The starting design was a 63-residue minibinder with two helices, and it had no well-defined resting place on its target, a glyoxalase/fosfomycin resistance/dioxygenase domain-containing protein from Eubacteriales. The structures and binding effects described here may be plausible, but all were computed rather than measured.

Target sequence: MKKPVFTGLSHVCIFVDDVMEAFQYYERILGAVPNQHIPHWKNKGFFQAGGFIKEAEEGDVSIGFMDVPGTKFTIELMCYHNPKGRQEPVIFKANDISGARHVALKVINIEEAFEYIKAQPDVTLINTTEDYQVYQISKTLPSDFYYFDEAKEKDAQGKQKAADILGNTKYFYFIDKYGLQWEFEQGHTDIGD

Starting binder: MSRKEELRRRYLELKREYKALDRLLRRMIKSGKGTEREYEIVIRMLDRVSKEMLKAYIEYLKA

Computed backbone of the complex, before any changes:
């Protein structure tokens, strides 16, 4: 047996109750732009692959795709007309275990982006009090982490620099109308790149 | 030219403009060259074009 061999990221899918409304919504909050729409797709193989094997002949789904500017990120929007799923999104607390908990986008104008998102209808900041703002990761000390590479661990100057980088990143979270949590982040991020 | 064809051509023109602006913004970010005003102008142009693209796309689907 061989492990999968990947050639790229395709998309992230968001289930919605109306693709046309979702086109307007994601243009407003993200500047995303639609590039494809299938208003009623009744493809047996599509529904079988989705796990609706016996129901596949009656399947009906709308699909849309949007591109997010400045990124290679594509949003797929899916609305199941038949069979219908739960129509109300499940809202999780920030620390709840589930599948993917958020999508993160790097921004160049995080303070302006925060005020813009905060002002949008059908968006909920992760904390709804007036105290919530853009936060910076609190000061990180070299003692907060350990390198397995002994040369790096013993390099006090290099370790201090790494700690300073971690402490400069700014973030905030919000939840969109379909229950997806977004992270906007700004700063030097040599972790996870 | 029918209204549907006019909307399709409008969308495609806007898409070319969108891609050019997006490419410009990415070059500005990568190079680190650009004043706050220049970034603001490009970002405003992207916002205008994305709204016009959405409008043209929706109207095309309805035509």
């Amino acid at each position: 047996m061989k492990k999968p061999v990947f050639t790229g990221l395709s998309h992230v899918c968001i289930f919605v109750d109306d693709v046309m409304e979702a086109f307007q919504y994601y243009e407003r909050i993200l500047g995303a732009v639609p590039n494809q729409h299938i208003p009623h797709w009744k493809n047996k193989g599509f529904f079988q692959a989705g796990g609706f094997i016996k129901e596949a002949e009656e399947g009906d789904v709308s699909i849309g795709f949007m591109d997010v500017p400045g990124t290679k990120f594509t949003i797929e929007l899916m609305c199941y007309h038949n069979p219908k799923g739960r129509q109300e999104p499940v809202i999780f607390k920030a620390n709840d275990i589930s599948g993917a908990r958020h999508v993160a986008l790097k921004v160049i104008n995080i303070e302006e982006a925060f005020e813009y998102i905060k002002a949008q209808p059908d968006v909920t900041l992760i904390n709804t009090t007036e105290d919530y703002q853009v936060y910076q990761i609190s000061k990180t000390l070299p003692s907060d982490f350990y390198y397995f590479d002994e040369a790096k661990e013993k390099d006090a100057q290099g370790k201090q620099k790494a700690a300073d980088i971690l402490g400069n990143t700014k973030y905030f979270y919000f939840i969109d109308k379909y229950g997806l949590q977004w992270e906007f982040e700004q700063g030097h991020t040599d972790i996870g790149d | 030219m029918s209204r549907k064809e006019e909307l399709r051509r409008r969308y495609l023109e806007l898409k070319r403009e969108y891609k050019a602006l997006d490419r410009l913004l990415r070059r500005m970010i990568k190079s680190g060259k650009g004043t706050e005003r220049e970034y603001e102008i490009v970002i405003r142009m992207l916002d205008r074009v994305s709204k016009e693209m959405l409008k043209a796309y929706i109207e095309y689907l309805k035509a």

The first step, M53L in the binder's second helix, was predicted to be neutral. The new leucine rested against target V33, but exchanging one medium-sized hydrophobic side chain for another brought no clear advantage. The starting design remained the current lead, the design on which each step was built and against which it was judged.

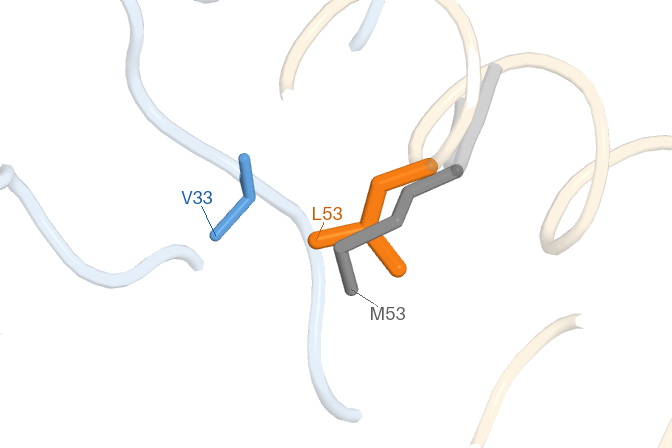
M53L beside target V33, with the old side chain in gray, the new one in orange and the target in blue. Dashes in these pictures mark polar contacts in a single prediction; the text goes by what most predictions agree on, which may be fewer bonds.

Next, Y11F and D22Y in the first helix, together with S50Y in the second, gave a poorer predicted binder. The set removed a hydroxyl at one site and replaced two small polar side chains with large rings. Neither design had a dependable placement on the target, so contacts could not explain the decline.

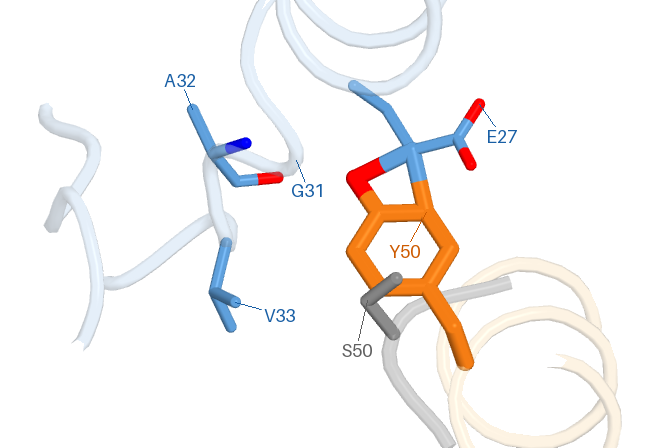
S50Y with target E27, G31, A32 and V33.

L54Y, alone in the second helix, was predicted to be deleterious. The binder still had no settled position, leaving only the tentative inference that a bulky aromatic suited this site less well than leucine.

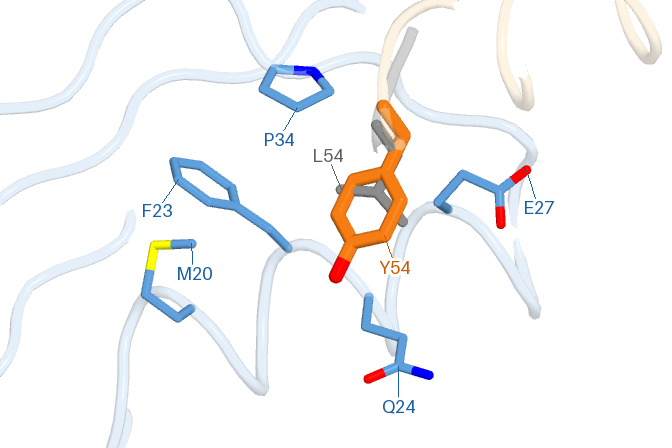
L54Y with target M20, F23, Q24, E27 and P34.

Pairing R26Y in the first helix with Y57T in the second left predicted binding about the same. One helix gained a ring and the other lost one, no reliable interface emerged, and neither substitution was kept.

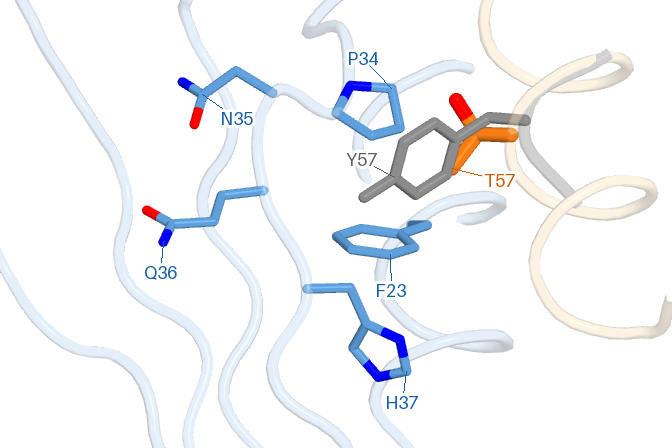
Y57T with target F23, P34, N35, Q36 and H37.

D22W with L54N was predicted to diminish binding. Trading leucine for a polar amide may have removed useful hydrophobic surface, but with the placement still uncertain, the large tryptophan could equally have been responsible.

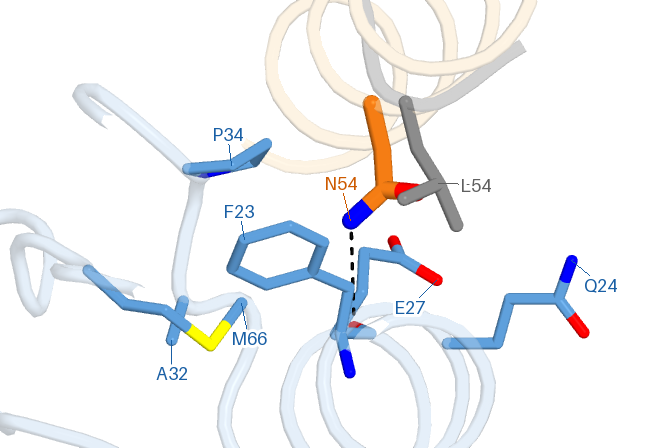
L54N among target residues including F23, Q24, E27 and P34.

Y18W, in the first helix, was predicted to boost binding greatly. Where the tyrosine had no dependable contacts, the tryptophan lay against target V33, D67 and P69. Its broader ring system probably covered the nonpolar valine and proline well enough to anchor the binder. This variant became the current lead, and its second helix now had a defined position too, alongside target F23, E27 and P34.

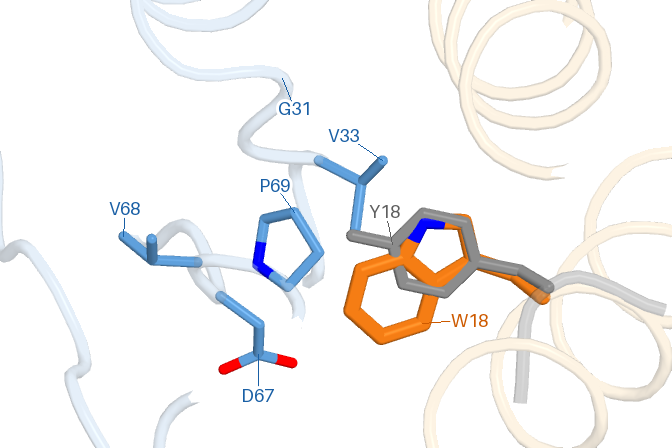
Y18W with target G31, V33, D67, V68 and P69.

Adding D47E and S50Y to the second helix was predicted to destabilize the complex severely. In the current lead, binder D47 sat near the similarly charged target E27, while binder S50 nestled against that glutamate and hydrogen-bonded to it. The variant lost its defined placement. D47E preserved the negative charge, and tyrosine was probably too long to reproduce serine's close hydrogen bond, although this step could not separate the two effects.

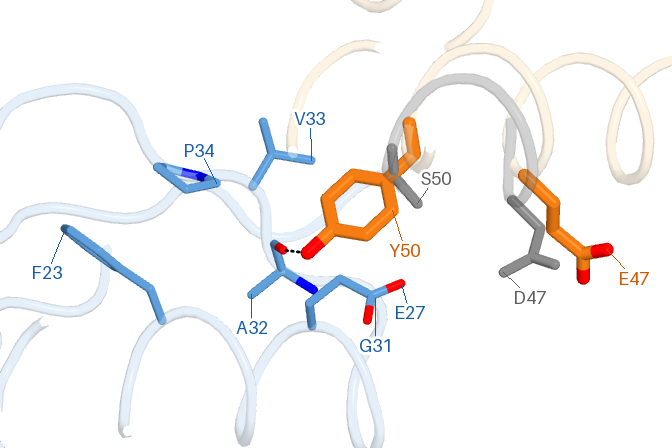
D47E and S50Y near target residues including F23, E27 and V33.

R26Y combined with L54F also made a far poorer predicted binder. Binder R26 had touched target loop residue G70, and binder L54 had fitted among target F23, Q24, E27 and P34. Afterward, no reliable arrangement remained. Given the earlier L54Y result, crowding by a ring at position 54 was a reasonable suspicion, though R26Y may have contributed.

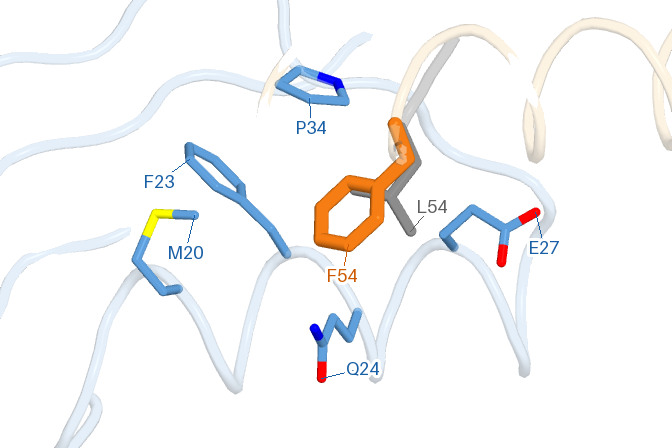
L54F with target M20, F23, Q24, E27 and P34.

The combination of R26F, L54V and Y57F was predicted to be beneficial, and all three were carried forward. Binder V54 kept leucine's target neighbors with a smaller side chain. Binder F57 gave up tyrosine's hydrogen bonds to the backbone of target Q36 and H37, yet still lay against those residues, F23 and P34, and added N35. Binder F26 only grazed target G70, where arginine had made fuller contact.

Elsewhere, binder K51 met target E27, and binder I58 exchanged contact with target M20 for Q24. The second helix may have seated itself more comfortably with slightly less bulk, but no single substitution could be credited.

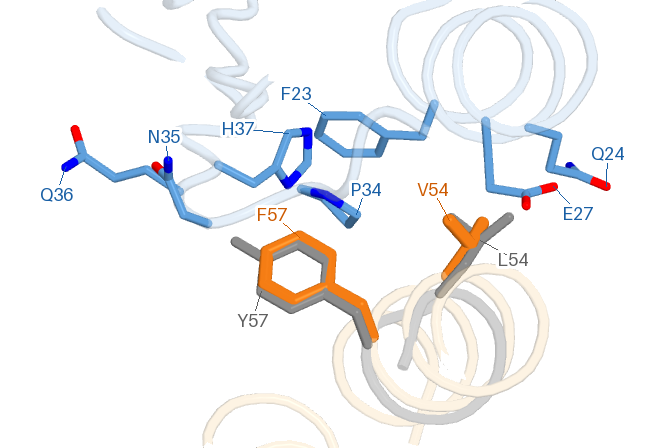
Y57F and L54V with target F23, Q24, E27 and P34 through H37.

D22N with I43G was superior by the score and became the current lead. Binder N22 retained aspartate's hydrogen bond to the backbone of target G70 but no longer rested on P69. Position 43, in the second helix, had no consistent target contact before or after. Meanwhile, binder L25, F26 and Y39 gained contacts with target G70, T71 and I108, respectively, and binder I29 lost touch with I108. A neutral amide is generally easier to shield from water than a charged carboxylate, which may have helped beside this loop, though the glycine could also have let the helices adjust.

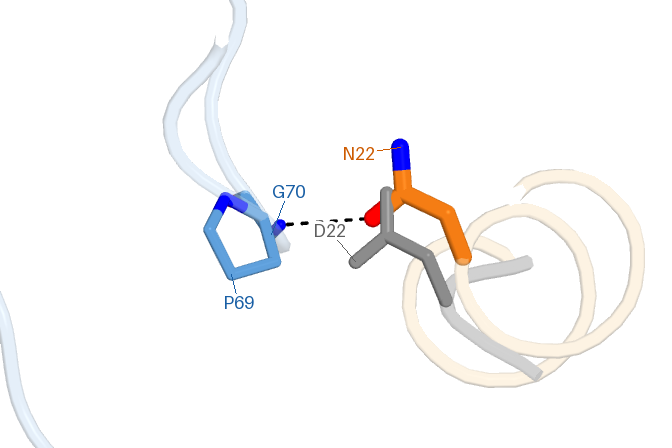
D22N beside target P69 and G70.

I29F with E36D was predicted to diminish binding. Binder position 29, late in the first helix, switched from target G70 to I108, while the shorter acid at position 36, early in the second, lost a faint contact with target N109. Binder N22 picked up target P69, but L25 lost target G70, and F26 lost both G70 and T71. The larger ring may have reached its new partner at the expense of the fit along that loop.

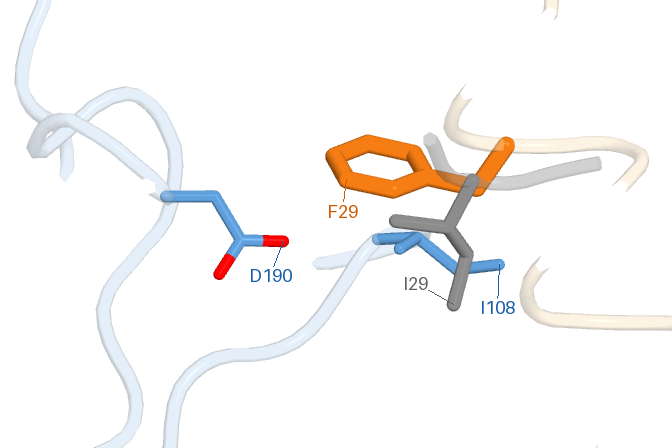
I29F with target I108 and D190, with the old binder superimposed on the new pose.

Three second-helix substitutions, E36K, L46I and I58L, were together far inferior by the score. Binder position 36 traded a glancing contact with target N109 for one with E112, and position 46 lost its light touch on target P69. Binder L58 kept target M20 and Q24 but lost F23, which isoleucine reached in the current lead. Binder E40 also came near target E112. Thinner hydrophobic packing and repulsion between these glutamates could both have mattered.

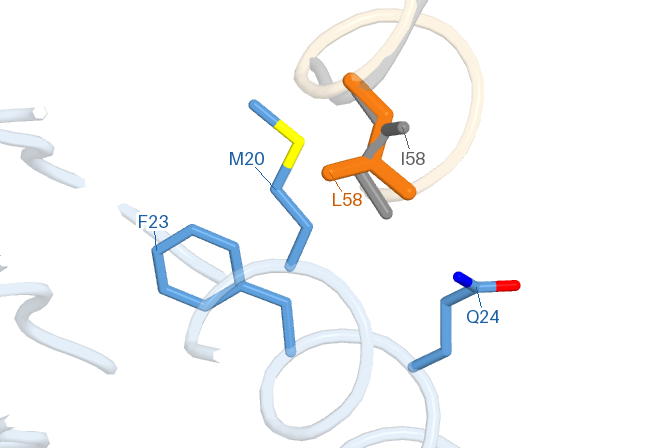
I58L with target M20, F23 and Q24.

F26N with V54S was predicted to be deleterious. Binder N26 merely brushed target G70 and T71, where phenylalanine had rested, and binder S54 retained target E27 and P34 but lost F23 and Q24. Binder I58 also lost target M20, while N22 and L25 gained target P69. Both substitutions put smaller polar groups in place of hydrophobic ones, probably leaving these surfaces less well covered.

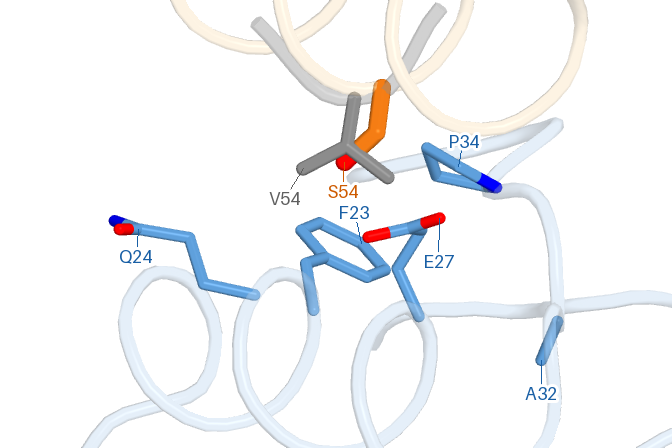
V54S with target F23, Q24, E27, A32 and P34.

S50Y on its own was predicted to destabilize the complex greatly. Serine's snug contact and hydrogen bond with target E27 gave way to a binder with no dependable placement. This isolated a substitution previously seen only in combinations, and suggested that there was too little room here for a ring.

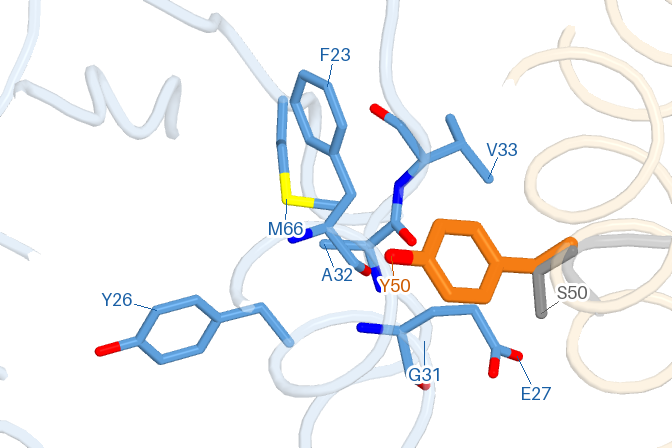
S50Y near target residues including F23, Y26, E27 and V33, with the variant superimposed on the earlier design's pose.

F26N together with S50Y likewise gave a much poorer predicted binder. The current lead had binder F26 against target G70 and T71 and binder S50 bonded to target E27, whereas the variant had no settled interface. Since S50Y alone had been enough to cause this, the contribution of F26N remained unclear.

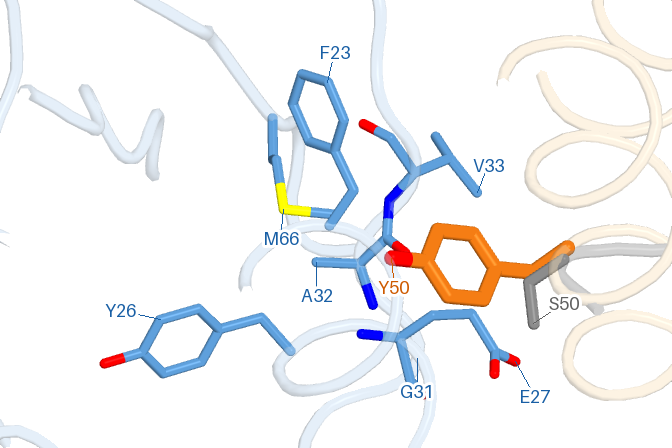
S50Y in the F26N-containing variant, overlaid on the earlier design's pose, near target residues including F23, E27 and V33.

The best design overall carried Y18W, D22N, R26F, I43G, L54V and Y57F. It was a far better predicted binder than the start, with a confidently modelled interface.

Final binder: MSRKEELRRRYLELKREWKALNRLLFRMIKSGKGTEREYEIVGRMLDRVSKEMVKAFIEYLKA

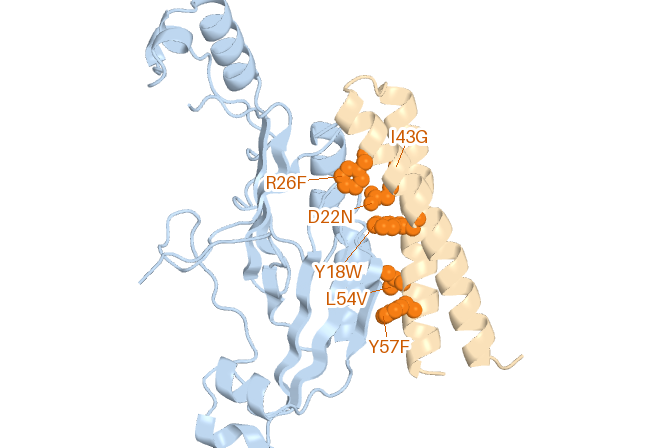
The final complex, with the target in pale blue, the binder in pale orange and side chains that differ from the start as orange spheres.

On the binder's first helix, the predictions favored tryptophan at position 18 against target V33, D67 and P69, the only gain traced to a single substitution. Along the target's G70 and T71 loop, they favored a neutral hydrogen-bonding side chain at 22 and phenylalanine at 26, supported by binder L25 and I29. The preferences at 22 and 26 came from combined substitutions, as did the glycine at 43, and were less certain. Binder Y11 added a hydrogen bond to the backbone of target P34.

On the second helix, the predictions favored a small hydrogen-bonding serine at 50 facing target E27, a compact hydrophobic residue such as valine at 54, phenylalanine at 57 along target P34 through H37, and isoleucine at 58 against target M20, F23 and Q24. The choices at 54, 57 and 58 also rested largely on combinations. Around them, binder K51 met target E27, M53 covered target V33, and L61 and K62 reached target M20. The predictions argued most clearly against tyrosine at 50, then against aromatic or small polar residues at 54, and against combinations that loosened contact with target F23 or the G70 loop.